# Changing a minibinder against the bacterial ribonuclease P protein

The target is the protein component of bacterial ribonuclease P.

Target sequence: MGDSLSRDEKILKRAEYLRLSASGKKLHTRHFIILWSENGTERARLGITASRKLGNAVARNRVKRRVREYFRLCKDQFIAADFNFIAKKGADKLSCQEVCRELQKAVLSIRNLKCSNGCS

Starting binder: QPFDYSEFSEEDQREIRNTIFLQLRMLIRDGFENAESLLSPDVLAFLEEGAEEESDAENYEIEFVQ

A model of the two together, with the target as the first chain:
């Protein structure tokens, strides 16, 4: 019930994330791969990807919850882009503080690239 | 601009590839049968290099945050 998107809206959102995953800008950190592409809106949108190889459902949900919480608390650090955070092996073993530090470093790095590219 | 996968480790390339496979499968399931038409030849070649790994895509999940 919390997901009320129509079939056509779901297809459009998945197609956007397909293009992001295939053609978007990419960087990696020790425990995440981060894909992003500017979306022409005024806000960031976030996807979180996890493999069952990361761990059991509890471990995967913990990592996703920590990324989700960082996004919600620190939205002002994100440029207006679509993001996909892919959790790598070992991400489930990080403390909450370690996840936040790693994500903030990446998110601010991306913001600095945007400022650099805005003059060209 | 073409995506250059060579700067990523083989393990990271596999993670990216499986994310793409997952999204293709979900689009096709939802009725967009020509989802591969959204991908460039370079990306299609990248996927072909890991075709045996496609079965792993069902072990991936994506959550969209609102």
């Amino acid at each position: 019930m919390g997901d009320s998107l129509s079939r056509d809206e779901k297809i459009l959102k998945r197609a956007e994330y397909l293009r992001l995953s295939a053609s978007g800008k990419k960087l990696h950190t020790r425990h995440f791969i981060i894909l992003w592409s500017e979306n022409g809106t005024e806000r960031a949108r976030l996807g979180i990807t996890a493999s069952r190889k990361l761990g059991n459902a509890v471990a995967r949900n913990r990592v996703k919850r920590r990324v989700r919480e960082y996004f919600r608390l620190c939205k002002d650090q994100f440029i207006a882009a679509d993001f996909n955070f892919i959790a790598k092996k070992g991400a489930d073993k990080l403390s909450c503080q370690e996840v936040c530090r790693e994500l903030q470093k990446a998110v601010l790095s991306i913001r600095n690239l945007k400022c650099s590219n805005g003059c060209s | 601009q073409p995506f250059d996968y060579s700067e990523f480790s083989e393990e990271d390339q596999r993670e990216i590839r499986n994310t793409i496979f997952l999204q293709l499968r979900m689009l096709i399931r939802d009725g967009f049968e020509n989802a591969e038409s959204l991908l460039s030849p370079d990306v299609l070649a990248f996927l072909e290099e890991g075709a045996e790994e496609e079965s792993d895509a069902e072990n991936y999940e994506i959550e969209f945050v609102q």

Every structure and effect below comes from computational prediction, judged at the binding interface, and none is measured.

## Round 1: E48A and E58P

Glu48 and Glu58 sit in the binder's second helix, and neither keeps steady contact with the target. The predicted effect of changing both is favorable for binding, so this variant becomes the parent.

Ala48 stays clear and Pro58 only grazes target Arg52. Elsewhere, binder Thr19, Gln23 and Phe64 gain contacts with target Thr49, Tyr17 and Arg14 respectively, while Leu27 and Glu61 lose some packing. The benefit may be indirect, and neither change can take sole credit.

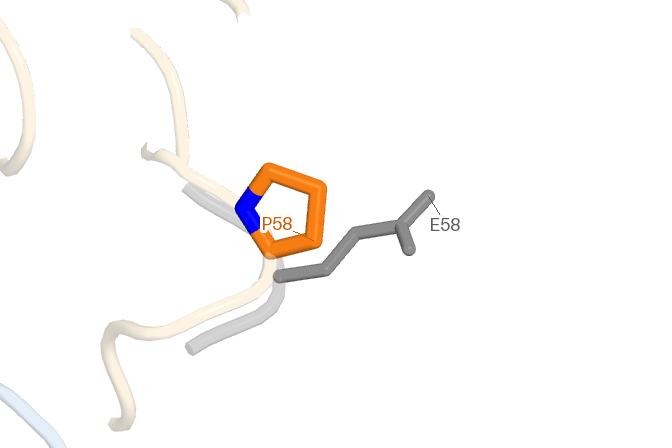
E58P, with no target residue near enough to draw; close-ups show old side chains in gray, new ones in orange and target residues in blue. The close-ups each come from a single predicted structure, whose polar contacts are dashed; some don't hold up in repeat predictions, and the text doesn't count them.

## Round 2: N59W and Q66M

Binder Asn59 makes a backbone hydrogen bond with target Arg52, and the terminal Gln66 brushes target Lys13. Under these changes, predicted binding is worse, and the parent stays.

Trp59 keeps the bond and rests against Arg52, while Met66 remains peripheral. Binder Thr19 loses target Thr49, and binder Asp56 loses its salt bridge to target Lys53. The new side chains may disturb the fit more than they add to it.

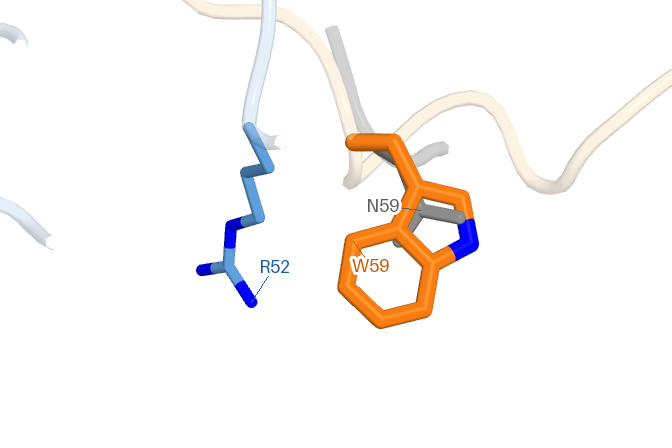
N59W beside target Arg52.

## Round 3: L24H and E63Y

Leu24, in the binder's first helix, lies against target Leu18. Glu63, on the binder's strand, pairs its backbone with target Ile48 and forms a salt bridge with Arg68. For binding, the pair is predicted to be very harmful, and it is dropped.

His24 still touches Leu18. Tyr63 leans on Arg68 without the charge pairing, and its backbone now bonds to target Leu46. That suggests the strand has slipped, though a polar histidine against leucine may also cost something.

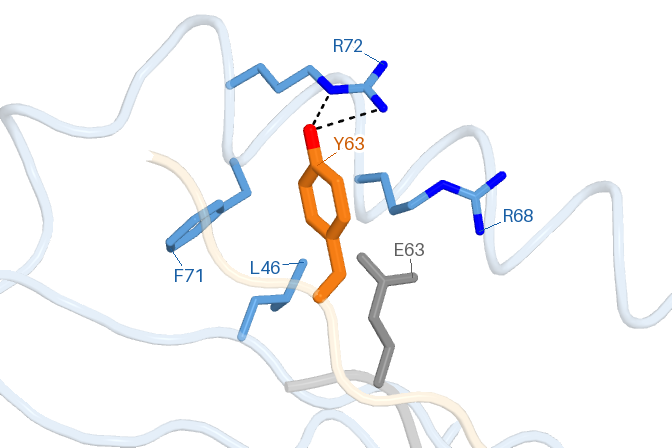
E63Y with target Leu46, Arg68, Phe71 and Arg72, the old binder overlaid on the new pose.

## Round 4: E15D and E61Y

Glu15, in the first helix, touches target Ile33. Glu61, on the strand, has a backbone bond to target Ala50 and salt bridges to Arg60 and Lys64. The computed effect is unfavorable for binding, so the parent is kept.

Both new residues make only glancing contact. Position 61 loses its backbone bond and salt bridges, and binder Asn59 loses its bond to target Arg52. Removing an acid from this basic patch plausibly loosens that end of the strand.

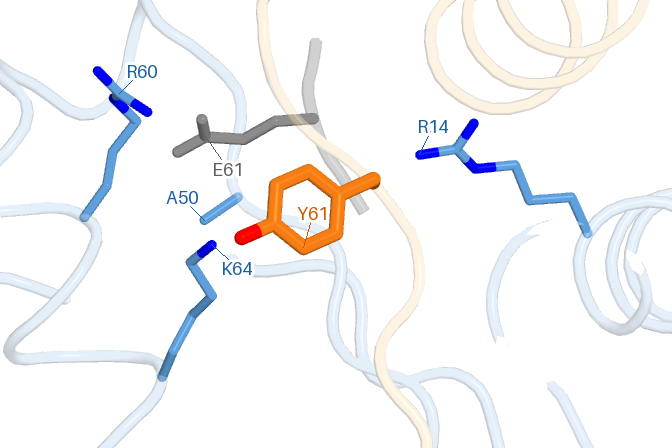
E61Y with target Arg14, Ala50, Arg60 and Lys64.

## Round 5: E15S and T19K

Glu15 contacts target Ile33, and Thr19, one helical turn along, nestles against target Thr49 and Ile86. With both replaced, predicted binding is far worse, and the variant is discarded.

No reliable pose emerges. A long, positive lysine may not fit the threonine's space, and the pair also shifts the binder's charge toward that of an already basic target.

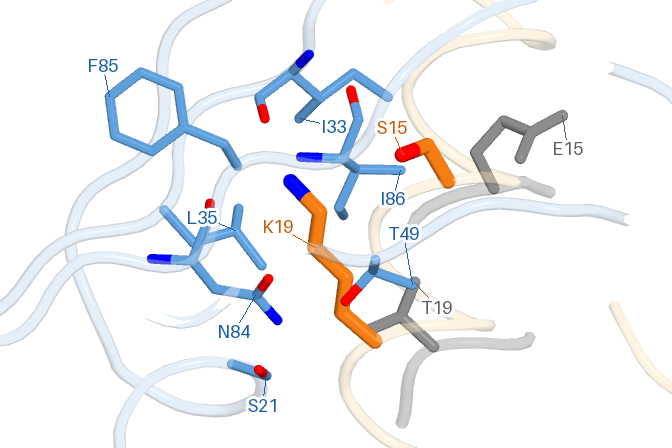
T19K and E15S overlaid on the parent's pose, near target Ile33, Thr49, Asn84 and Ile86.

## Round 6: E15D

This time Glu15, resting on target Ile33, is shortened with no other change. For binding, this is predicted to be beneficial, and the variant becomes the parent.

Asp15 forms a salt bridge with target Lys53, which binder Asp56 gives up. Binder Leu27 and Glu61 regain their packing on target Ile11 and Ala50. The shorter acid seems better placed for that lysine, and the result points to E61Y as the problem in round 4.

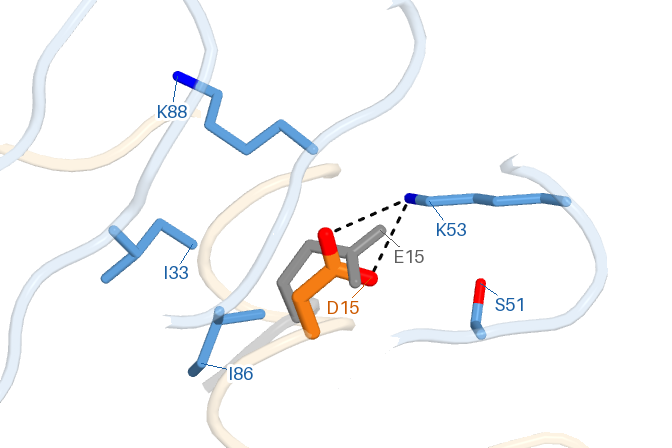
E15D among target Ile33, Ser51, Lys53, Ile86 and Lys88.

## Round 7: Q23L and L24I

Gln23, in the first helix, hydrogen-bonds to target Ser21 and the backbone of Tyr17. Both it and binder Leu24 touch target Leu18. The modelled effect is favorable for binding, and both changes are carried forward.

Leu23 gives up the hydrogen bonds and sits against Tyr17 and Leu18, while Ile24 keeps the Leu18 contact. Covering this greasy patch may be worth more than those bonds, although the two changes are not separated here.

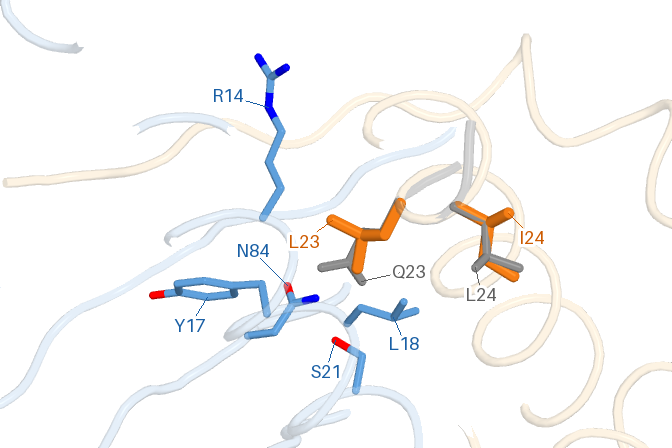
Q23L and L24I with target Arg14, Tyr17, Leu18, Ser21 and Asn84.

## Round 8: L23I and A35R

Leu23 covers target Tyr17 and Leu18, and Ala35, in a binder loop, just reaches Leu18. Under this pair, computed binding is worse, so the parent stands.

Ile23 keeps both contacts and adds target Arg14, while Arg35 remains marginal. The contacts don't explain the decline; isoleucine's branching or the added positive charge could be responsible.

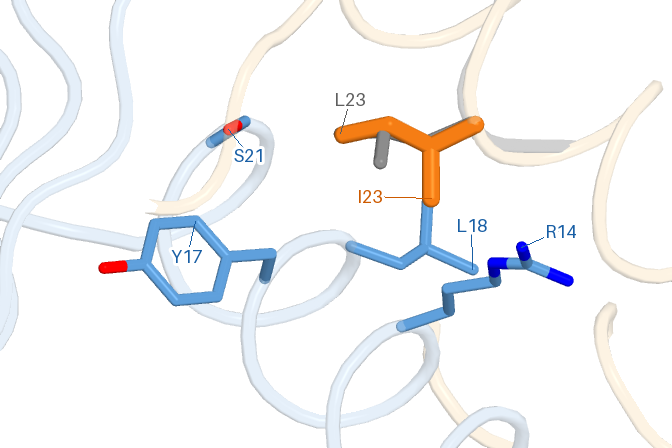
L23I with target Arg14, Tyr17, Leu18 and Ser21.

## Round 9: E63Q

Glu63 holds target Ile48 through its backbone and Arg68 through its charge. For binding, the change is predicted to be harmful, and it is not kept.

Gln63 preserves the backbone pairing but offers Arg68 a hydrogen bond in place of the salt bridge. Since the two side chains are nearly the same shape, the negative charge is probably what matters.

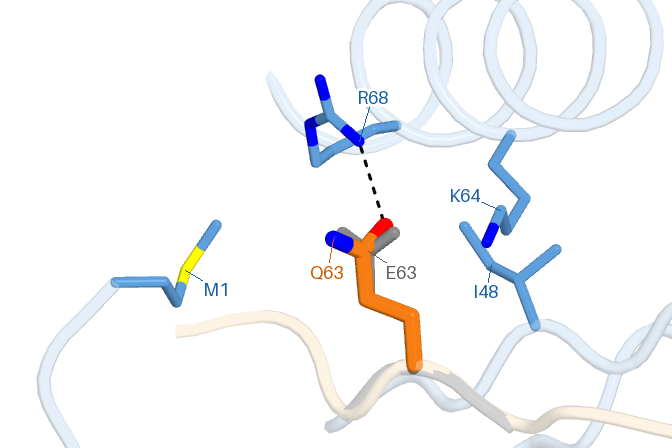
E63Q with target Met1, Ile48, Lys64 and Arg68.

## Round 10: E11W and N59T

Glu11, in the first helix, only skims target Lys53. Binder Asn59 lies against target Arg52 and bonds to its backbone. The predicted effect is strongly unfavorable for binding, and the parent remains.

The complex has no dependable pose. Losing an acid near Lys53 could matter, as could a branched side chain just ahead of the binder's strand, but the cause is unresolved.

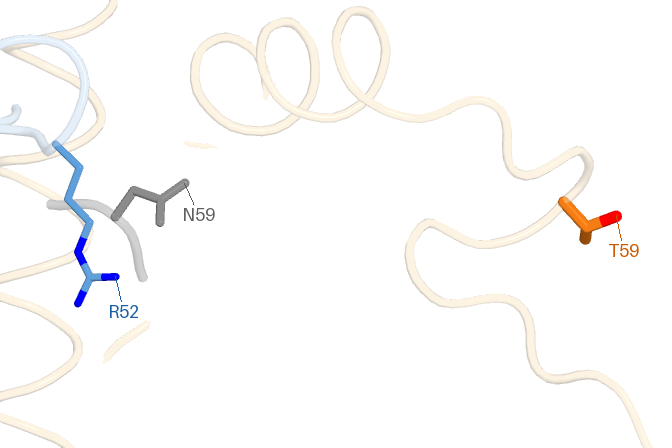
N59T overlaid on the parent's pose, beside target Arg52.

## Round 11: D12L and F64L

Asp12, in the first helix, touches target Ile33 and forms a salt bridge with Lys88. Phe64, on the strand, lies across target Lys13, Arg14 and Tyr17. Under these changes, modelled binding is much worse, and both are dropped.

The binder cannot be placed with confidence. A charge pair and a broad aromatic surface disappear together, and either loss might account for it.

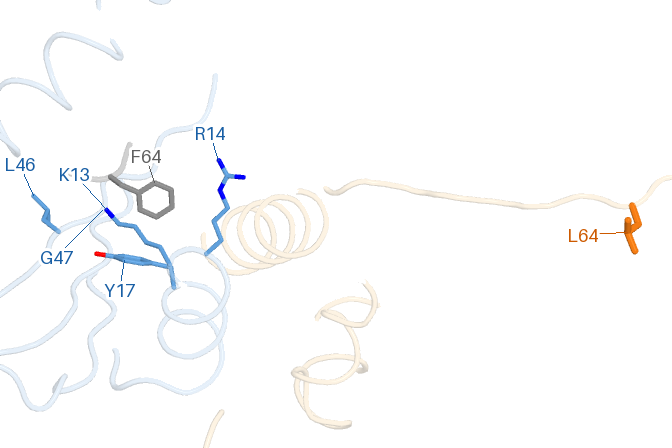
F64L overlaid on the parent's pose, with target Lys13, Arg14, Tyr17, Leu46 and Gly47.

## Round 12: E7L

Glu7, in the binder's opening loop, has only a faint contact with target His28. For binding, leucine here is predicted to be very harmful, so the parent is unchanged.

No trustworthy pose results, which so light a contact cannot explain. The glutamate may support the loop's shape or the overall charge attraction.

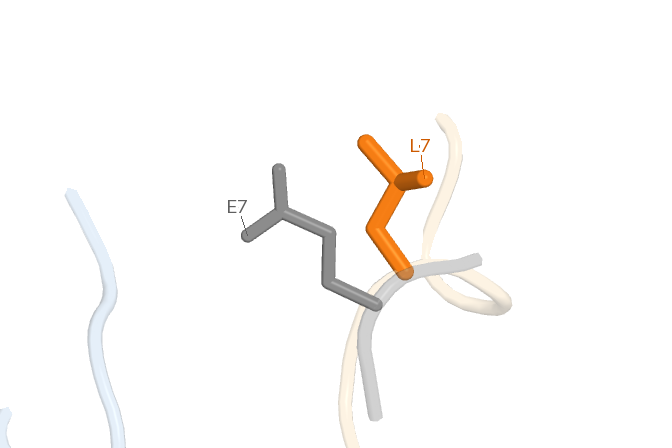
E7L overlaid on the parent's pose, with no target residue near enough to draw.

## Round 13: R29Q and D30P

In the first helix, Arg29 sits close to the like-charged target Arg14. Binder Asp30 forms a salt bridge with that arginine, touches target Ile11 and hydrogen-bonds through its backbone to target Arg7. The computed effect is strongly unfavorable for binding, and the variant is set aside.

The pose is too uncertain to read. Proline removes the acid and may distort the helix end, which could swamp any relief from removing Arg29.

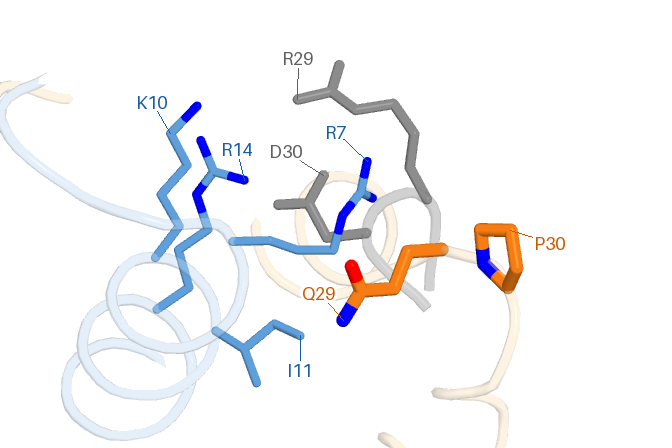
D30P and R29Q overlaid on the parent's pose, with target Arg7, Lys10, Ile11 and Arg14.

## Round 14: F3E

Phe3, near the binder's N-terminus, rests on target Lys26. Under F3E, predicted binding is essentially unaffected, and the parent is retained.

Glu3 finds no lasting partner, even with the lysine nearby. The ring's contact appears dispensable, perhaps because binder Phe8 also covers Lys26.

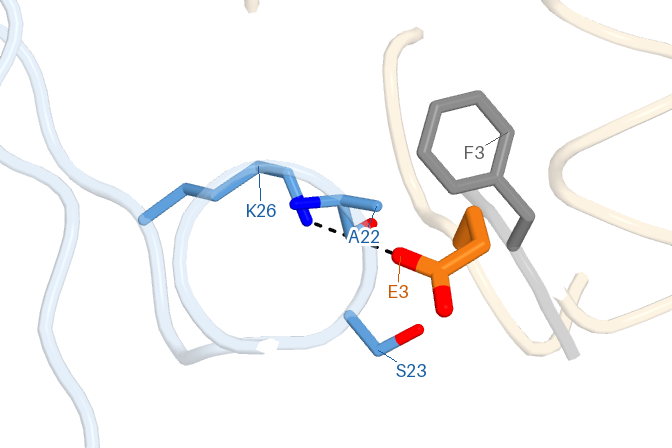
F3E with target Ala22, Ser23 and Lys26.

## Round 15: L39I

Leu39, in the loop between the binder's helices, touches target Leu18. For binding, the swap is predicted to be harmful, and leucine stays.

Ile39 keeps Leu18 and also reaches target Ala22, so lost contact is not the explanation. Branching next to the backbone may suit this loop less well.

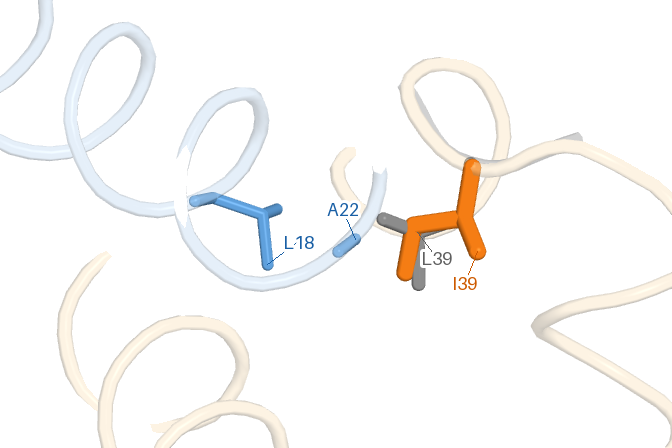
L39I with target Leu18 and Ala22.

## Round 16: L23S

Leu23 sits against target Tyr17 and Leu18. The predicted effect of serine is unfavorable for binding, so the parent is kept.

Ser23 touches Leu18 but no longer Tyr17, and binder Phe64 loses target Arg14. A small polar side chain probably leaves the patch underfilled, consistent with round 7.

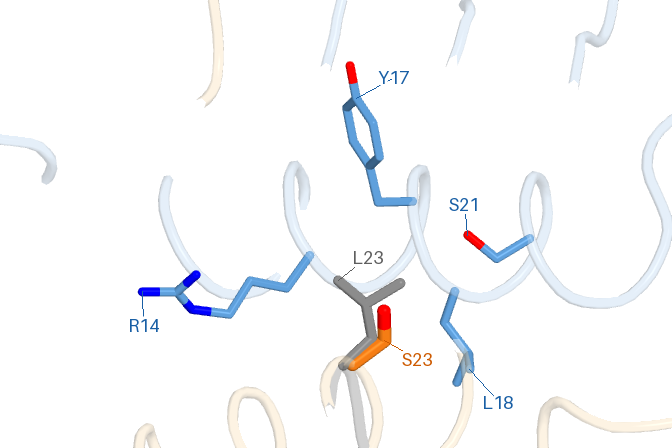
L23S with target Arg14, Tyr17, Leu18 and Ser21.

## The resulting design

The best design comes from round 7 and carries E15D, Q23L, L24I, E48A and E58P. It is predicted to bind far better than the starting binder, with a confidently modelled interface.

Final binder: QPFDYSEFSEEDQRDIRNTIFLLIRMLIRDGFENAESLLSPDVLAFLAEGAEEESDAPNYEIEFVQ

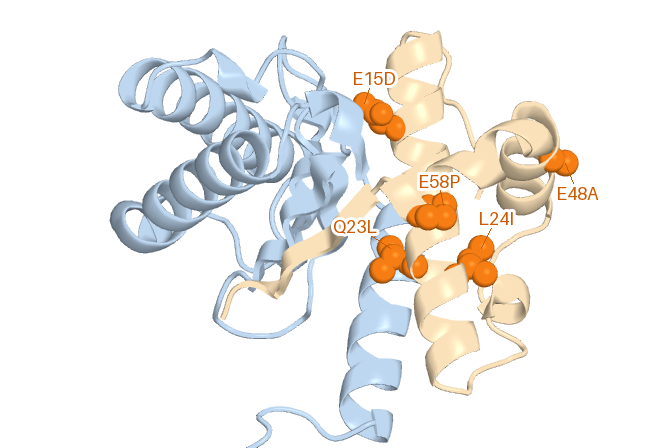
The whole final complex, with the target pale blue, the binder pale orange and the side chains that differ from the start as orange spheres.

## What this target wants

The predictions favor hydrophobic cover for the target helix bearing Tyr17 and Leu18. Binder Leu23, Ile24, Leu27, Leu38, Leu39 and Phe64 supply it, with leucine the preferred option among those tried at 23 and 39. Binder Thr19 fits against target Thr49 and Ile86.

They also favor a binder strand whose backbone pairs with target Leu46, Ile48 and Ala50, along with acids facing the target's basic residues. The clearest cases are binder Asp15 against Lys53, Glu63 against Arg68, and Glu61 against Arg60 and Lys64. Binder Asp12 and Asp30 look worth keeping too, though each is changed only as part of a pair.

The predictions disfavor tyrosine in place of the strand's glutamates, serine at 23 and leucine at 7. Lysine at 19 and proline at 30 are suspect, without being isolated. Phe3 tolerates glutamate, but light contact alone does not make a position safe to change.